Designing a minibinder against an EfeO-type cupredoxin-like domain

A tyrosine, flanked by backbone groups that a binder can pair with, marks this site on the EfeO-type cupredoxin-like domain-containing protein from an unclassified Methylocystis.

Target sequence: MIFGTKLSLRAYVLAALAASTPLSAEDVAEVSIQNSAFEPADVNVKSGTRVLFHNKDQVPHSIVGETGGREIFRSPDQVGEEETYAVVLSNIGEVNYYCGVHPGMKGKISVSK

Starting minibinder, 84 residues: QLPFDLTIRVEPDQVEFQIRPRGRRETVANVIPVERSPASGGRYDEAAFERVRRALLERESENLSEETRERILDRIFAEMRRRQ

This is the structural model for those sequences.
Amino acid sequence: MIFGTKLSLRAYVLAALAASTPLSAEDVAEVSIQNSAFEPADVNVKSGTRVLFHNKDQVPHSIVGETGGREIFRSPDQVGEEETYAVVLSNIGEVNYYCGVHPGMKGKISVSK
Amino acid sequence: QLPFDLTIRVEPDQVEFQIRPRGRRETVANVIPVERSPASGGRYDEAAFERVRRALLERESENLSEETRERILDRIFAEMRRRQ
Repeated sequence: MIFGTKLSLRAYVLAALAASTPLSAEDVAEVSIQNSAFEPADVNVKSGTRVLFHNKDQVPHSIVGETGGREIFRSPDQVGEEETYAVVLSNIGEVNYYCGVHPGMKGKISVSK
Repeated sequence: QLPFDLTIRVEPDQVEFQIRPRGRRETVANVIPVERSPASGGRYDEAAFERVRRALLERESENLSEETRERILDRIFAEMRRRQ
């Protein structure tokens, strides 16, 4: 009984895991917005990674991303308490970002292959 | 009418679109490089449209139906054609 049960369960579990486990191709890099700061301020991600900004402050913030002084993305003007803004970047390079209303709230996203 | 809010911004070398499903507290943006081709008279080529389509199809975490994704694509493609 034990051999038959272990063998059948093991074979089924291996097949089920192989069939039901998606490769974790979704990479998510989380940036918390807290105390009027981005934490971490600098992130390194691969192309296609979801960069998720989560506002933990009670006041709203925004996220504006630029490369070479050119804006490449802009969140809604007010990302409120417990709201999120995510961006998926495909271009290799660096993006400097900041909050549109709070001086000194800034960081950098480095996108690699 | 549609079950989402959609913002589209098209520039010569970039398409940005943002989706917020109605009733959700999450906005997700994709920033996709595209190129206009001199061989196409300064219009976007098929590779540009394909990159946008692939980006939208890979948004499995949005839990969007195939019908909704097609409607979003139609709107993005119409804007790309209008702006080229």

The binder's third strand pairs with target residues Thr84 to Val88, around that tyrosine, Tyr85, while its second strand meets target Ile72 to Arg74. All structures and outcomes here are computed predictions, with no binding measurement behind them. Each trial mutates the best design so far and is compared with it. Residues belong to the binder unless marked as the target's.

1. What does Arg20Glu do, given that Arg20 forms a salt bridge with target Glu83? Result: The variant ranks lower than the starting design. Glu20 finds no lasting partner, and Arg25 bridges to target Glu83 instead, giving up its hydrogen bond to target Glu81. Binder Glu26 also loses its bridge to target Arg50. This acidic patch probably favors a positive charge.

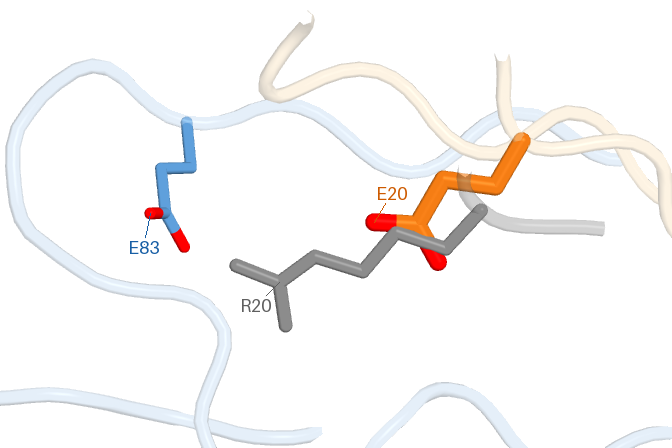
Arg20Glu beside target Glu83, with the old side chain gray, the new one orange and the target blue. These views use one predicted model apiece and draw its polar contacts as dashes; some don't hold up in repeat predictions, and the text doesn't count them.

2. How do Gln14Asp and Thr27Gly fare together? Gln14 touches target Ile72 and hydrogen-bonds to its backbone; Thr27 lies against target Pro76 and Tyr85 and pairs with target Thr84 and Ala86. Result: They score far below the starting design, with no reliable placement on the target. Glycine may loosen the paired strand, though either mutation could be responsible.

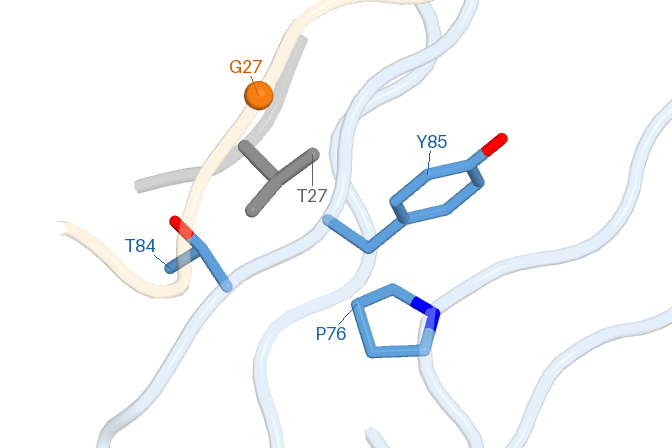
Thr27Gly with target Pro76, Thr84 and Tyr85.

3. What follows from Glu16Phe, where the second strand's glutamate rests against target Phe73? Result: It ranks far higher and becomes the best design so far. Phe16 keeps that contact, and Gln18 gains packing and a hydrogen bond with target Tyr85. An aromatic ring likely suits the target's nonpolar ring better than a carboxylate, which prefers water.

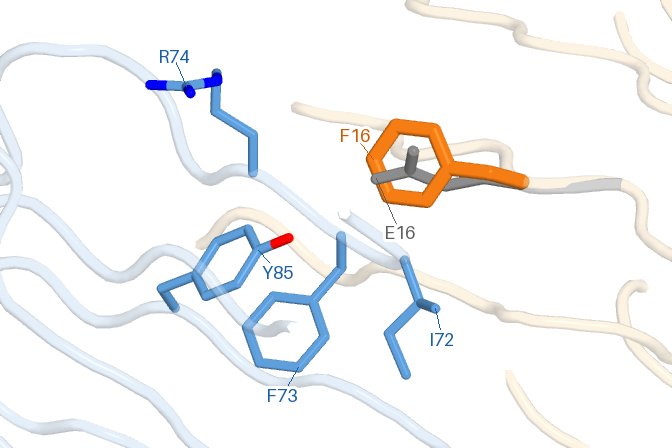
Glu16Phe with target Ile72, Phe73, Arg74 and Tyr85.

4. What about Arg20Asn with Val31Ser? Arg20 bridges to target Glu83, while Val31 touches target Ile72 and Leu89 and pairs with target Val88. Result: The pair ranks far lower. The binder sits differently, with Asn20 making no persistent contact and Ser31 forming a backbone hydrogen bond with target Asn91. Both the lost charge and the lost hydrophobic packing may contribute.

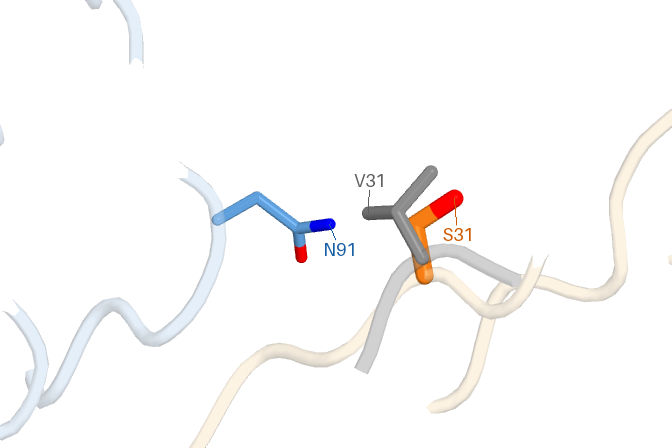
Val31Ser near target Asn91, with the old binder overlaid on the new pose.

5. How does Ala29Gly affect the third strand, where alanine touches target Tyr85 and Val87 and pairs with target Ala86 and Val88? Result: It scores below the best design so far. Backbone pairing survives, but the packing here disappears, although Val31 gains contact with target Phe73. Alanine's methyl group probably fills a small space and steadies the strand.

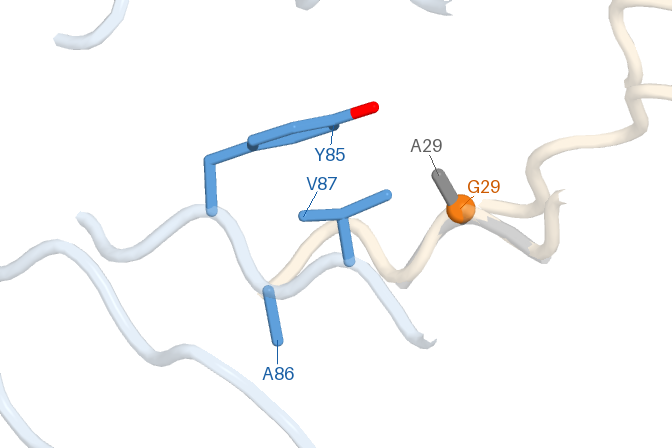
Ala29Gly with target Tyr85, Ala86 and Val87.

6. What does Glu62Gln do to a loop residue that only grazes target Ser24? Result: The ranking is essentially unchanged, and the mutation is not kept. Gln62 has no regular partner, while Arg9 gains a hydrogen bond to the backbone of target Ile72. This peripheral charge seems to matter little.

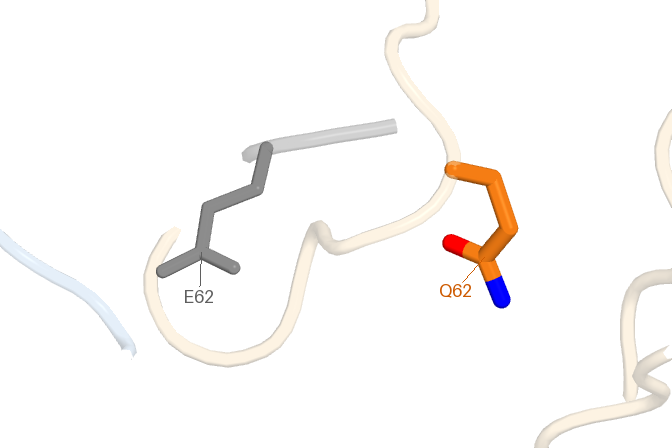
Glu62Gln, with the old binder overlaid on the new pose.

7. What happens with Thr27Ser and Arg83Gln? Thr27 touches target Tyr85 and pairs with target Thr84 and Ala86; Arg83, in the second helix, has no lasting target contact. Result: This design ranks lower. Ser27 touches target Pro76 and Tyr85, and Gln83 stays unengaged. Despite new contacts elsewhere, both Ser27 and Arg25 lose backbone bonds to target Thor84. Threonine's branching may help keep the strand extended, but its effect is not isolated.

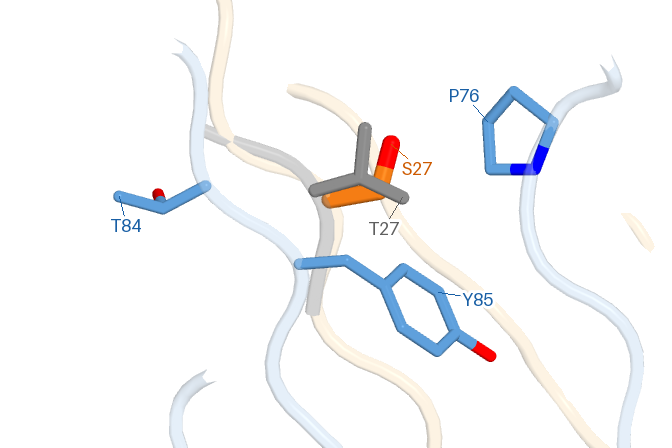
Thr27Ser with target Pro76, Thr84 and Tyr85.

8. How do Val28Trp and Ala29Phe fare, replacing residues that touch target Arg50 and Ala86, and target Tyr85 and Val87, respectively? Result: They score far below the best design so far, and no dependable complex is predicted. One or both bulky rings may hold the paired strands apart.

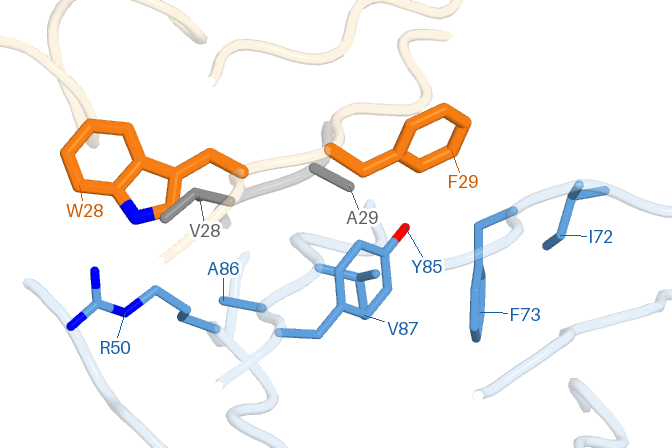
Val28Trp and Ala29Phe with target residues including Arg50, Tyr85, Ala86 and Val87.

9. What comes of Val31Lys, where valine nestles against target Ile72 and Leu89? Result: The variant ranks far lower, and its position on the target becomes uncertain. A long, charged side chain is probably ill suited to this hydrophobic patch.

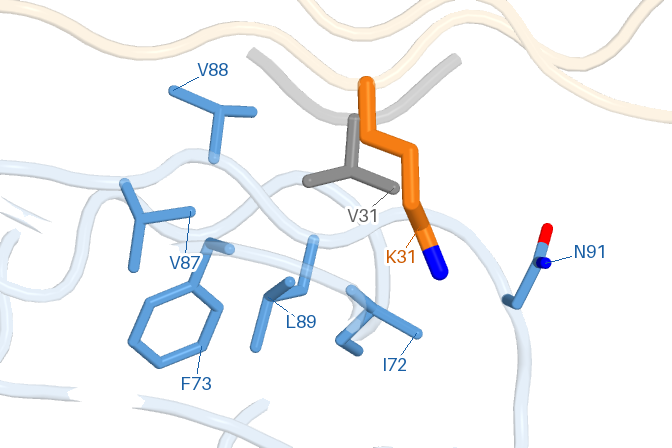
Val31Lys with target residues including Ile72, Phe73, Val87 and Leu89.

10. What do Arg9Tyr and Phe16Asp do together? Arg9 forms a salt bridge with target Glu71 and hydrogen-bonds to its backbone; Phe16 lies against target Phe73. Result: The design ranks far lower, without a trustworthy binding arrangement. An acid at position 16 is a plausible cause, given trial 3, but losing Arg9 may also matter.

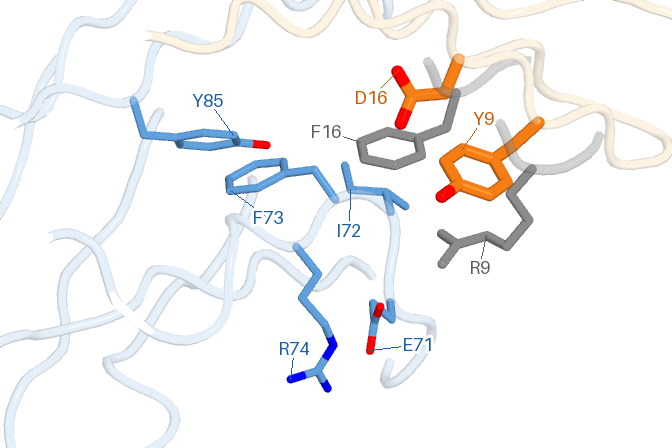
Arg9Tyr and Phe16Asp with target residues including Glu71, Phe73 and Tyr85.

11. What about Gln18Tyr with Glu62Asn? Gln18 hydrogen-bonds to the backbone of target Arg74 and both bonds to and touches target Tyr85; Glu62 brushes target Ser24. Result: The pair scores far below the best design so far and cannot be placed reliably. Since position 62 tolerated glutamine, the bulky tyrosine is the likelier cause, though it is not tested alone.

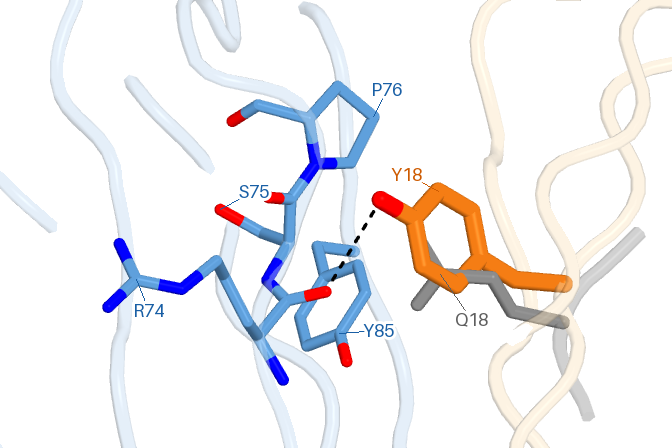
Gln18Tyr with target Arg74, Ser75, Pro76 and Tyr85.

12. How does Arg20Tyr fare, replacing the arginine that bridges to target Glu83? Result: It ranks far lower. Tyr20 settles against target Pro76, which apparently does not make up for the lost charge pairing.

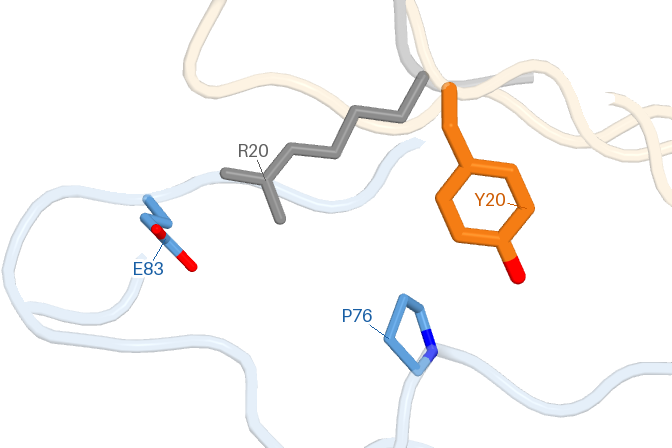
Arg20Tyr with target Pro76 and Glu83.

13. What follows from Arg9Asn and Val28Lys, when Arg9 bridges to target Glu71 and Val28 touches target Arg50 and Ala86? Result: The variant scores far below the best design so far, and no convincing complex emerges. Asparagine cannot form the salt bridge, and lysine may repel target Arg50; the two effects cannot be separated.

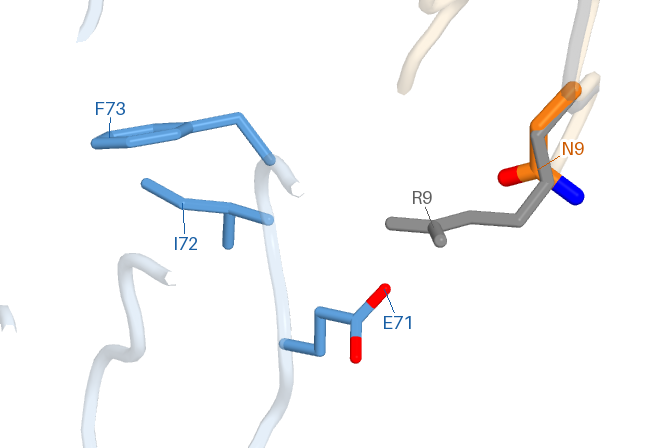
Arg9Asn with target Glu71, Ile72 and Phe73, the variant overlaid on the earlier pose.

14. What does Arg59Phe do in the first helix, where arginine touches target Glu26 and Val88 and makes a backbone hydrogen bond with target Arg50? Result: It ranks about level and is not kept. Phe59 holds no steady contact, binder Glu26 loses its bridge to target Arg50, and Val31 gains contact with target Phe73. The lost interactions appear dispensable.

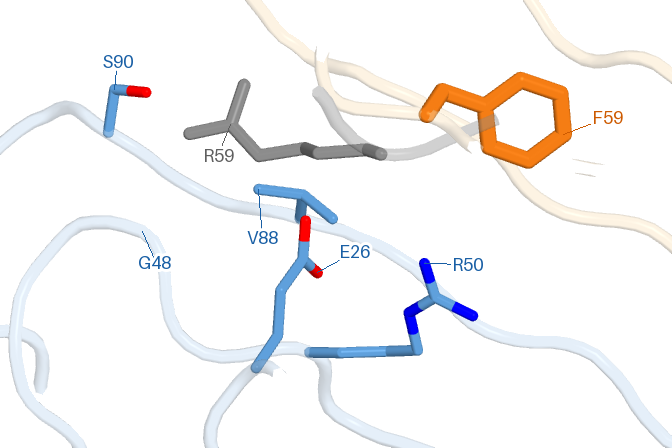
Arg59Phe with target Glu26, Gly48, Arg50, Val88 and Ser90.

15. How do Glu11Asp and Phe16Glu fare, given that Glu11 bridges to target Arg70 and Phe16 meets target Phe73? Result: Together they rank far lower. Asp11 loses the bridge, perhaps through its shorter reach. Glu16 still touches target Phe73, but Gln18 lets go of target Tyr85. Undoing trial 3 probably explains much of the drop.

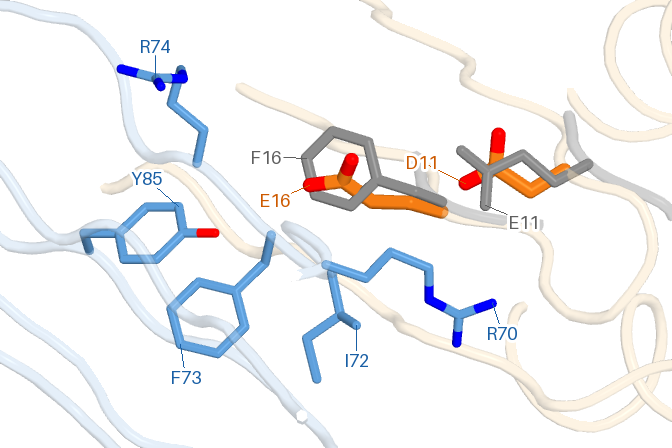
Glu11Asp and Phe16Glu with target residues including Arg70, Phe73 and Tyr85.

16. What happens with Gln14Met and Arg59His? Gln14 hydrogen-bonds to the backbone of target Ile72, and Arg59 contacts target Glu26, Arg50 and Val88. Result: The pair scores above the best design so far, and both mutations are carried forward. Met14 lies against target Ile72, whose backbone now bonds to Arg9. His59 keeps the contacts with target Arg50 and Val88, while binder Glu26 loses its salt bridge. Methionine's hydrophobic packing may help, but neither mutation is tested alone.

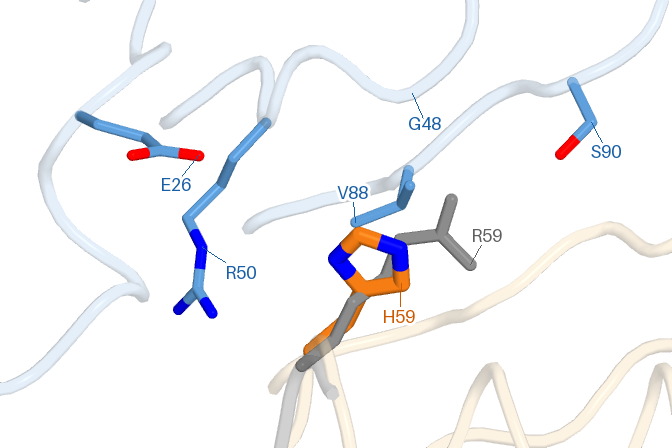
Arg59His with target Glu26, Gly48, Arg50, Val88 and Ser90.

17. What do Glu11Phe and Ala29Gly do, where Glu11 bridges to target Arg70 and Ala29 touches target Tyr85 and Val87? Result: The variant ranks lower. Phe11 rests against target Arg70 and Ile72, and Gly29 keeps only its backbone pairing. The binder shifts, gaining contacts with target Ser90 and Asn91 while Arg25 loses its bonds to target Glu81 and Thor84. Glycine likely costs packing, as in trial 5; the share due to Phe11 is unclear.

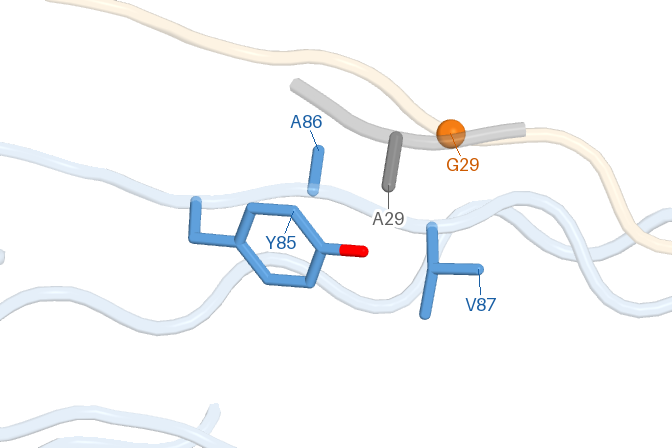
Ala29Gly with target Tyr85, Ala86 and Val87.

The overall best design comes from trial 16 and carries Gln14Met, Glu16Phe and Arg59His. It ranks far higher than the starting design, and its interface is predicted with confidence.

Final sequence: QLPFDLTIRVEPDMVFFQIRPRGRRETVANVIPVERSPASGGRYDEAAFERVRRALLEHESENLSEETRERILDRIFAEMRRRQ

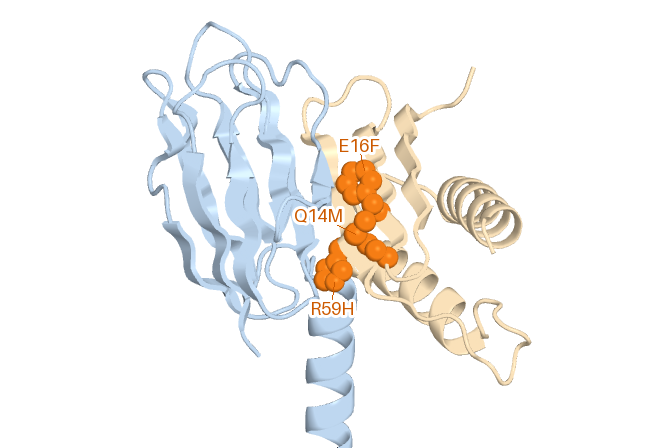
The final complex, with the target pale blue, the binder pale orange and the side chains that differ from the start as orange spheres.

The predictions favor a binder whose residues 25 to 31 pair along the backbone of target Thr84 to Val88, with threonine at 27, a compact alanine at 29 and hydrophobic valine at 31. On the neighboring strand they favor phenylalanine at 16 against target Phe73, the clearest single gain, and glutamine at 18 to hydrogen-bond with target Arg74 and Tyr85. Methionine at 14 and histidine at 59 are supported only as a pair.

Around this core, the favored design matches charges: Arg9 meets target Glu71, and Glu11 and Asp13 meet target Arg70. Arginine is also preferred at 20, although its bridge to target Glu83 is not among the final design's contacts. Positions 59 and 62 appear tolerant.

The predictions disfavor an acid at 16, glycine at 29, lysine at 31 and every tested replacement of Arg20. Bulky rings at 28 and 29, lysine at 28 and smaller residues at 27 also look risky, though they appear only alongside other mutations.